The target was a type II toxin-antitoxin system RelE/ParE family toxin from Wolbachia.

Target sequence: MTAKKSGNSLYTIKYLKSIRKDTSAFPKSVKLRIKNAINGRIVTDPISNGETLKGKFKGHWKLKIGSYRIIYRINTAERIVTITSIKHRKESYRKKN

Starting nanobody (VHH), numbered sequentially along the chain: QVQLVESGGGLVQAGGSLRLSCAASGSIFNIQVMGWYRQAPGKQRELVAAIANGGDKAYGDFVKGRFTISRGNAKNTVYLQMNSLSVEDTAVYYCAALDMRIGEPNKDYWGQGTQVTVSS

Predicted starting complex, target first:
Amino acid sequence: MTAKKSGNSLYTIKYLKSIRKDTSAFPKSVKLRIKNAINGRIVTDPISNGETLKGKFKGHWKLKIGSYRIIYRINTAERIVTITSIKHRKESYRKKN
Amino acid sequence: QVQLVESGGGLVQAGGSLRLSCAASGSIFNIQVMGWYRQAPGKQRELVAAIANGGDKAYGDFVKGRFTISRGNAKNTVYLQMNSLSVEDTAVYYCAALDMRIGEPNKDYWGQGTQVTVSS
């Protein structure tokens, strides 16, 4: 699982098509924080800066940004990170109907 | 449109030092990563160093602690301090900048390159 291309390139970031829509309503300050995390921590070292996920999400990684989570997959051989989800962590309390 | 202006290249003796500078201008609001790549004749272009707006850095494996990337007071300028140079460091050094927006393909910009020649 540790096969990788030479360490002489940054990771290329790819996005699933839903990401633009899913993030469009985020506050401007939140979009900036997420952009900085992707373009800094994930681009430079997605393995060291993220946490692996288990179970049905095996093969995915998570990076927490405040109340938001960035979920991604890493192709280390091609040095590609695919961002699969960016979502707010909802409050644990649920509103009654 | 982004323009990158490099300076500081030239001839240097082996074991010497050189400092490269790169300034970005134009539509730079979405530039998130700046850095340096190099290409020697017959070789693929390779990462030398990069710095993100938040301060995260990356270096090519061959750097081995000899080079340091830094950002100037204005965030549109980056520097590469190159120490302990050897003949193997002879190459054209390119400044690069990445326009990175959530949900869009990355777009990169390149300078014209500056020659670094290390003599023995």

All structures, and the direction of every change in binding, were computational predictions that no measurement confirmed.

The first mutant combined D56Y and K57T in CDR2 with L98M in CDR3, and it ranked better than the starting nanobody. Like the aspartate before it, Y56 lay against the target's helical residues G40 and R41, but it added a hydrogen bond to R41. T57 gave up a marginal contact with target T44, while M98 grazed target L10 as the leucine had. An aromatic ring may suit the flat patch that a glycine leaves on a helix, although no substitution was tested alone. All three were carried forward in the template, the best design so far.

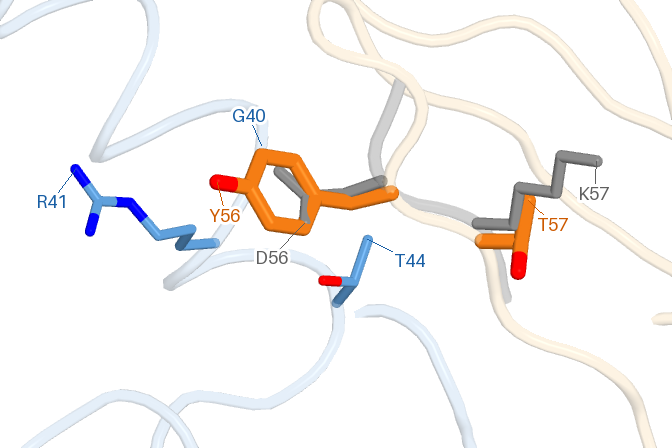
D56Y and K57T are shown with target G40, R41 and T44, with old side chains in gray, new ones in orange and target residues in blue. These views use one predicted model apiece and draw its polar contacts as dashes; the description keeps to bonds found in a majority of the models.

A50L and N53S, both in CDR2, were together expected to reduce affinity greatly. In the template, A50 rested on target L10, and N53 lightly touched target N36. The mutant could not be placed reliably on the target, so its contacts were unknown. Leucine may have crowded a space fitted to a methyl group, or serine may have been too short to reach the helix.

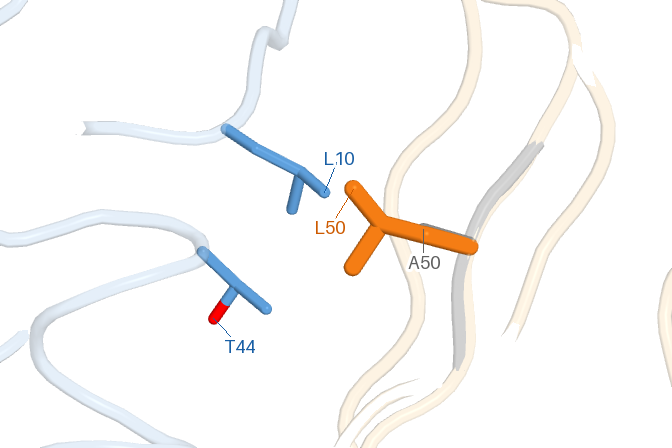
A50L is shown with target L10 and T44, with the mutant laid onto the template's pose.

The CDR2 pair A52V and Y59K ranked worse than the template. A52 had lain just within reach of target N39 and G40, and Y59 had brushed target N8. No dependable binding mode emerged for the mutant. A branched valine might fit poorly so near the helix, and lysine added positive charge against an already basic target, but neither explanation could be checked.

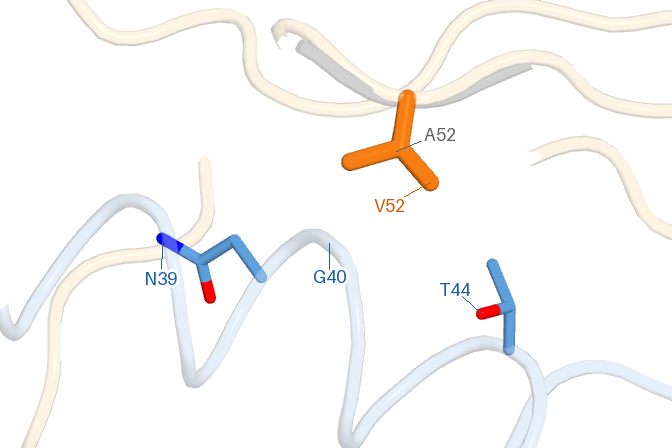
A52V is shown beside target N39, G40 and T44, with the mutant superimposed on the template's pose.

On its own, the CDR3 substitution M98I was expected to hurt. Both side chains made only glancing contact with target L10, but the binder's nearby M100 shifted its packing from target V43 to I38. Isoleucine branches close to the backbone and is less adaptable than methionine, so it may have altered how the loop sat. The template kept M98.

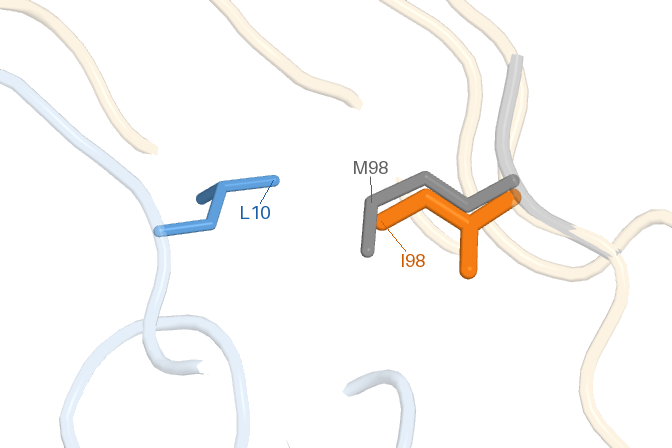
M98I is shown next to target L10.

A mutant carrying Y59D in CDR2 and N106L in CDR3 ranked far worse. The original residues had been peripheral, Y59 near target N8 and N106 near target I13, and the mutant's position on the target was too uncertain to interpret. Such light contacts did not explain so large a decline.

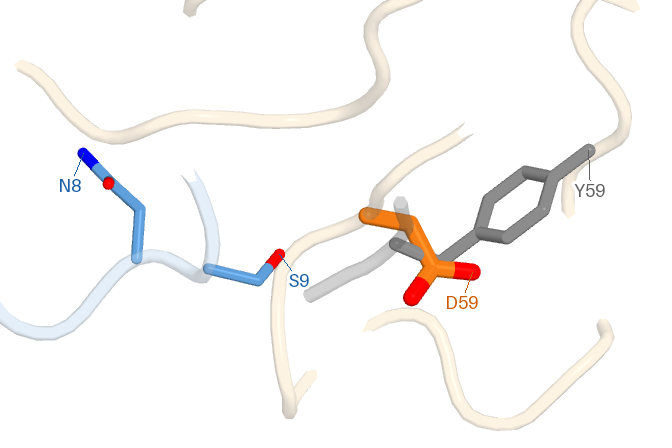
Y59D is shown with target N8 and S9.

The CDR3 substitutions I102L and E104G were expected to enhance affinity greatly. I102 had packed against target T23, K31, I34 and K35, whereas L102 kept the two lysines and reached Y15 on a target strand. Leucine's shape may have better suited this surface of an aromatic ring and aliphatic lysine stems. At position 104, a glutamate that only skimmed target Y15 and R20 in the template gave way to a glycine whose backbone hydrogen-bonded to R20. The two contributions could not be separated, and both substitutions entered the template.

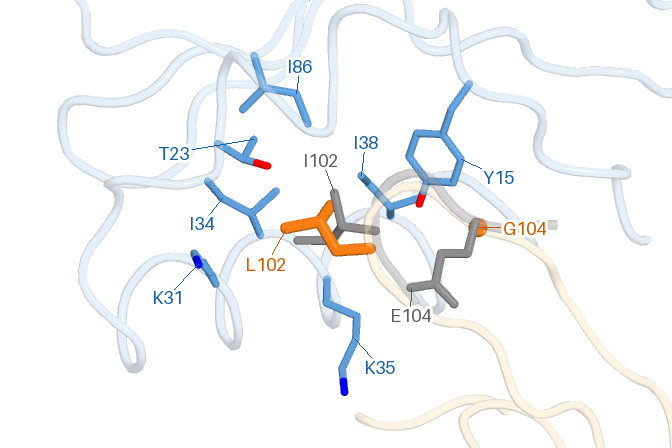
I102L and E104G are shown among target residues including Y15, T23, K31, I34 and K35.

With R101E, G103L and G104R in CDR3, the next mutant ranked far worse. E101 exchanged a faint contact with target Y15 for a salt bridge to K35, and L103 pressed against target Y15, I19 and R20, which the glycine had scarcely reached. Framework residues L47 and D61 also gained hydrogen bonds to the target loop at G7 and N8. R104, however, lost the backbone bond to R20 and found no lasting partner. The added contacts may have been outweighed by the strain of replacing two loop glycines, or by placing an arginine near the target's R20.

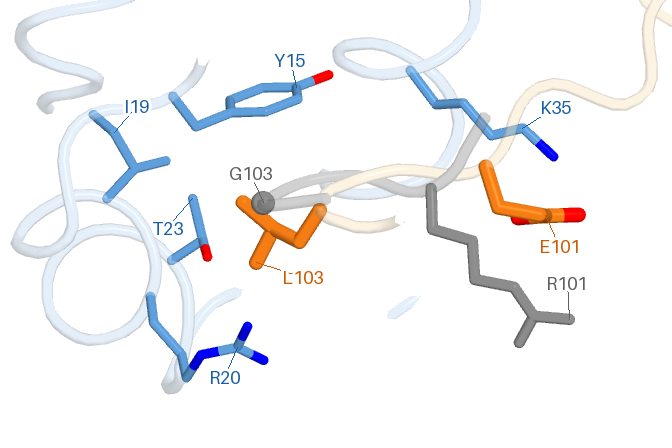
G103L and R101E are shown with target Y15, I19, R20, T23 and K35.

Changing all three CDRs at once, through Q32N, A52H and M100Q, was expected to hurt severely. Q32 had leaned on target N39, and A52 had sat at the edge of N39, G40 and T44. M100 had covered target I13, N39 and V43 while its backbone hydrogen-bonded to N39. The mutant gave no trustworthy complex. A polar glutamine would plausibly serve the hydrophobic I13 and V43 poorly, though the shorter residue at 32 or the bulkier one at 52 could also have been responsible.

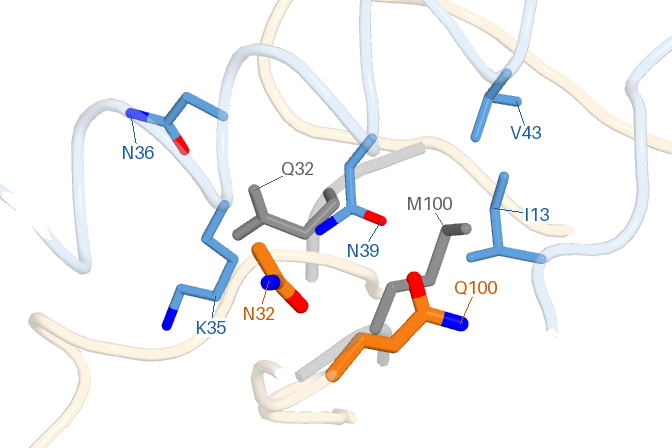
M100Q and Q32N are shown with target I13, K35, N36, N39 and V43.

The single CDR2 substitution Y59H ranked better and joined the template. Tyrosine had lightly touched target N8 and S9, and histidine retained only a slight contact with N8, so the contacts offered no clear reason for the gain. A smaller ring that can both donate and accept hydrogen bonds may have been easier to accommodate beside this polar target loop.

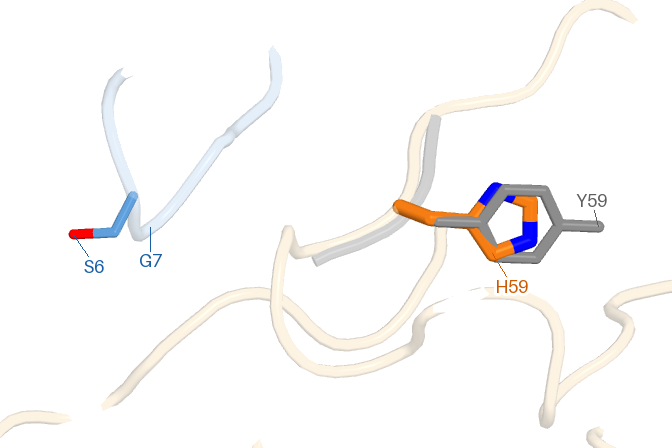
Y59H is shown near target S6 and G7.

Pairing H59P in CDR2 with G103N in CDR3 was expected to reduce affinity sharply. H59 had bordered target N8, and G103 had bordered Y15, I19 and R20, but the mutant could not be positioned with any certainty. Proline removes a backbone hydrogen-bond donor, and both substitutions restrict backbone angles, so either loop may have lost a useful conformation.

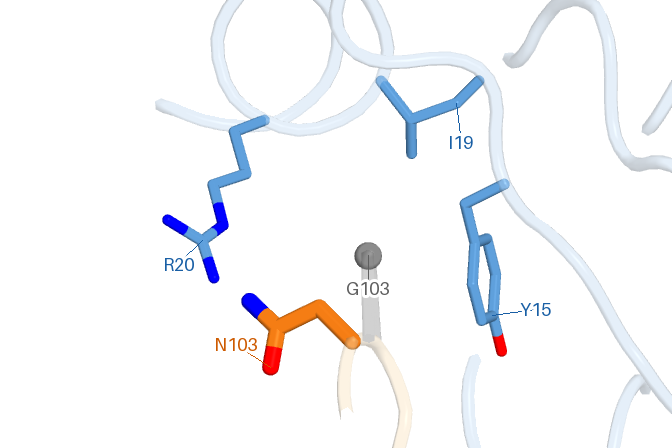
G103N is shown with target Y15, I19 and R20.

G104E and N106R, both in CDR3, were expected to help. The restored E104 lost the backbone hydrogen bond to target R20 and only grazed Y15 and R20. R106 likewise gave up a hydrogen bond to the backbone of target I13 and lay loosely by Y11 and T12. Elsewhere, however, binder N53 gained packing against target N36, and binder L102 against target Y15, a contact absent from the template's model at that stage. Any benefit may therefore have come indirectly, from a small resettling of the nanobody. Both substitutions were carried forward.

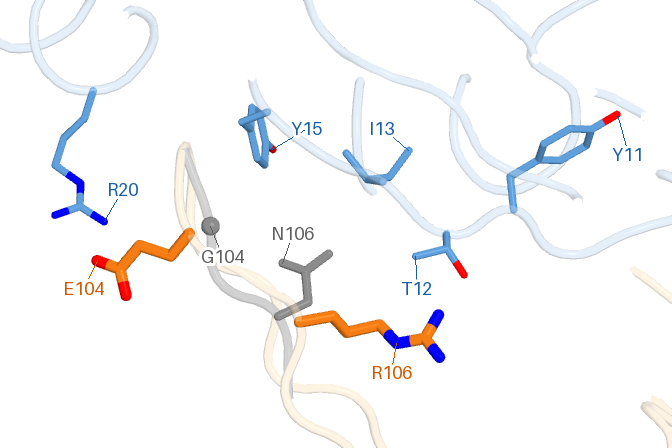
G104E and N106R are shown with target Y11, T12, I13, Y15 and R20.

The mutant with Y56Q in CDR2 and G103D in CDR3 ranked far worse than this new template. Q56 met the same target residues as the tyrosine, G40, R41 and T44, and D103 gained packing and a salt bridge with target R20, which glycine had hardly touched. Meanwhile, binder V33 came away from target L10, and binder N53 lost both its hydrogen bond and its packing with N36. The new charge pair apparently could not compensate for the loss of the ring, the glycine or these more distant contacts.

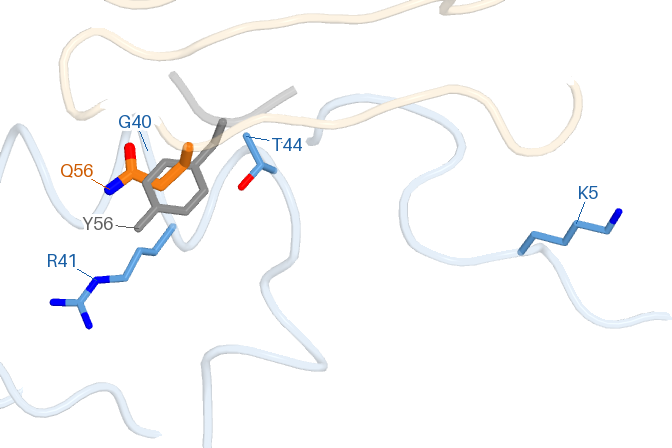
Y56Q is shown with target K5, G40, R41 and T44.

Introducing R101V and R106N into CDR3 was expected to hurt considerably. Little changed locally, as position 101 still skimmed target Y15 and position 106 moved its light contacts from Y11 and T12 to T12 and I13. Binder L47, A58 and M100 gained packing on target L10, T44 and V43, respectively, but V33 again parted from target L10 and N53 from target N36. This suggested a less favorable seating of the whole nanobody.

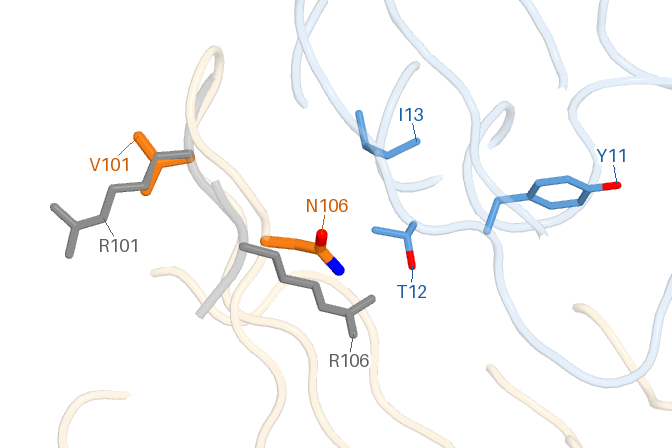
R106N and R101V are shown with target Y11, T12 and I13.

V33F in CDR1, combined with G55Y in CDR2, ranked far worse. F33 still rested on target L10, and position 55 made no persistent contact as either glycine or tyrosine. Binder A50 lost its packing on L10, however, and binder N53 lost its hydrogen bonds to target N36 and N39. The larger phenylalanine may have propped the surfaces apart, or the tyrosine may have distorted a turn that depended on glycine.

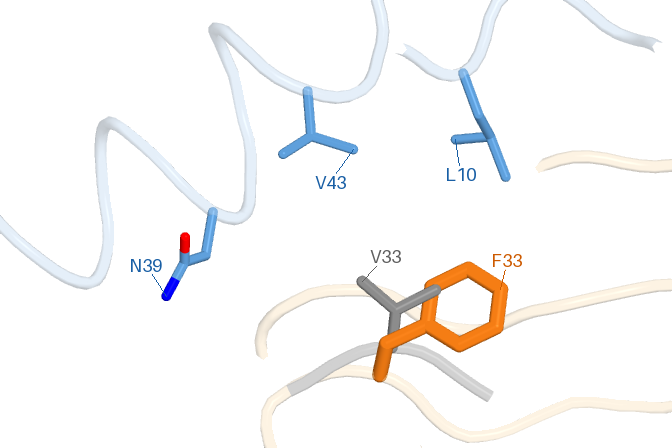
V33F is shown with target L10, N39 and V43.

By itself, G54I in CDR2 was expected to reduce affinity substantially. Glycine had made no stable contact, whereas isoleucine lay against target N36 and G40, and binder Q32 gained packing on target K35. Yet the neighboring N53 lost its hydrogen bond and packing with N36, and V33 left target L10. Because this substitution stood alone, it gave the clearest indication that a small, flexible residue at 54 allowed N53 to settle on the helix.

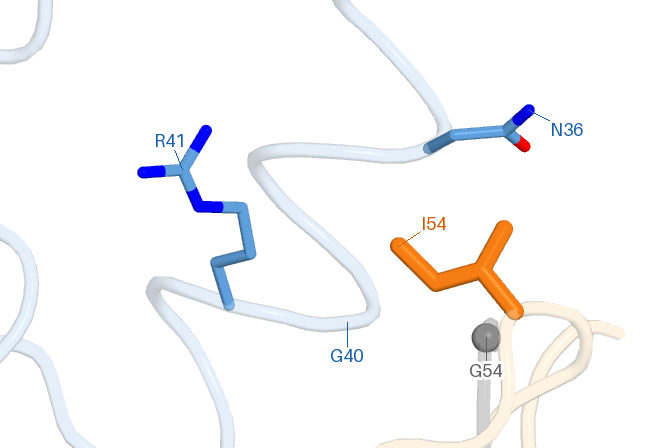
G54I is shown with target N36, G40 and R41.

Two arginine substitutions, G54R in CDR2 and L102R in CDR3, produced a mutant that ranked far worse. G54 had no consistent target partner, while L102 had nestled against target Y15 and K31. No reliable bound arrangement was obtained. Besides removing the glycine, the mutant brought positive charges toward helices rich in lysine and arginine, so repulsion was a plausible contributor.

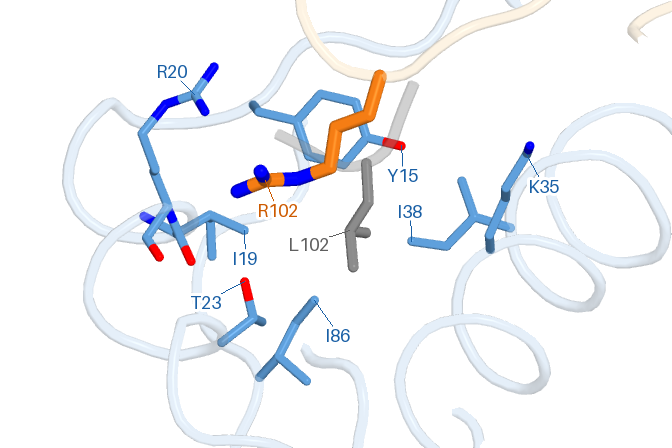
L102R is shown among target residues including Y15, I19, R20, T23 and K35.

H59Y in CDR2 together with G103L in CDR3 was expected to hurt markedly. In this template, H59 formed a backbone-to-backbone hydrogen bond with target G7, whereas Y59 merely brushed N8. L103 again turned glycine's slight contacts with target Y15, I19 and R20 into packing, while binder V33 and N53 disengaged from target L10 and N36. The result agreed with the earlier preference for histidine at 59, although the leucine may have carried its own cost.

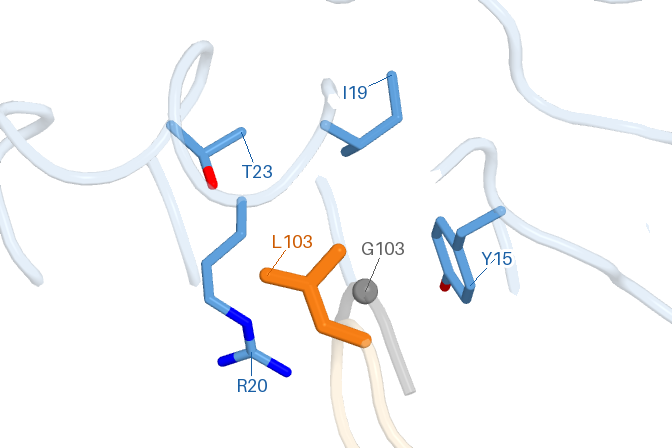
G103L is shown with target Y15, I19, R20 and T23.

A mutant bearing G55W in CDR2 and L102E in CDR3 ranked far worse. Tryptophan, like the glycine it replaced, found no regular partner, and E102 abandoned leucine's packing on target Y15 and K31 without forming a salt bridge. Binder A52 gained contact with target G40, and A58 moved from target S9 to T44, but N53 lost its hydrogen bonds to target N36 and N39. A complementary charge seemed a poor replacement for hydrophobic contact at 102, though the tryptophan may also have disturbed CDR2.

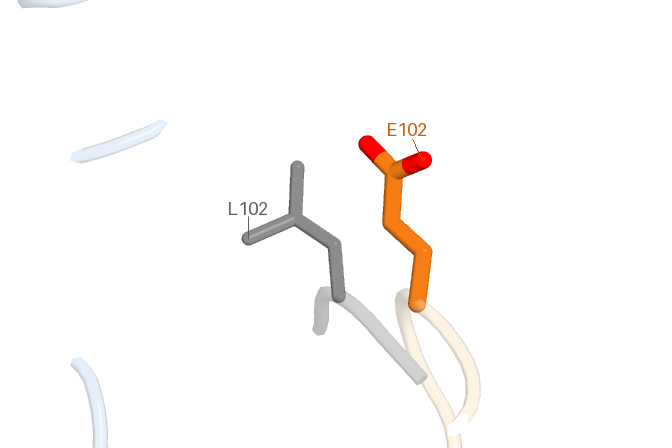
L102E is shown with the template laid onto the mutant's pose and no target residue close enough to be drawn.

The best design overall was the template formed when G104E and N106R were added. It differed from the starting nanobody by D56Y, K57T, Y59H, L98M, I102L and N106R, position 104 having returned to glutamate. It ranked far better than the start, and its interface was predicted with confidence.

Final sequence: QVQLVESGGGLVQAGGSLRLSCAASGSIFNIQVMGWYRQAPGKQRELVAAIANGGYTAHGDFVKGRFTISRGNAKNTVYLQMNSLSVEDTAVYYCAAMDMRLGEPRKDYWGQGTQVTVSS

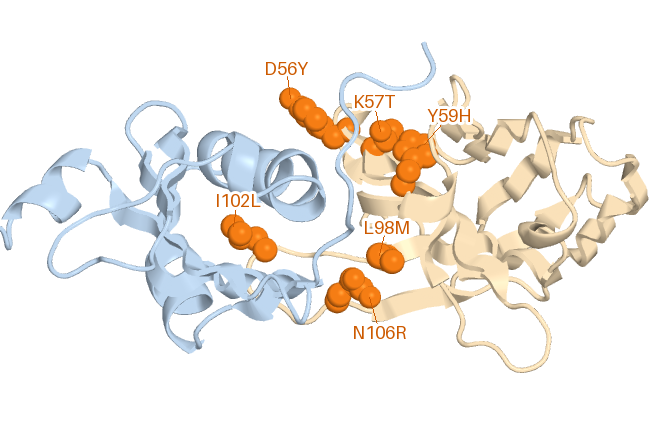
The whole final complex is shown with the target in pale blue, the binder in pale orange and the side chains that differ from the start as orange spheres.

Taken together, the predictions favored a binder that surrounded target L10 with small hydrophobic side chains at V33, A50 and A58 and a flexible methionine, in preference to isoleucine, at 98. Along the target helix from N36 to T44, they favored Q32 against N39, an asparagine at 53 hydrogen-bonded to N36 and N39, and an aromatic Y56 lying over G40, R41 and T44. Histidine was preferred to tyrosine at 59, where the backbone paired with target G7. In CDR3, the favored designs placed hydrophobic side chains at M100, against target I13 and N39, and at L102, against Y15 and K31. T57 and R106 accompanied improvements, but their individual value was unresolved.

The predictions argued against replacing G54 and, on the weaker evidence of combined substitutions, against replacing G55 or G103, adding bulk at 33, 50 or 52, or putting either charge at 102. New salt bridges and extra packing were no guarantee of better predicted affinity on this basic target, and every mutant seen to lose the hydrogen bond between binder N53 and target N36 ranked far worse.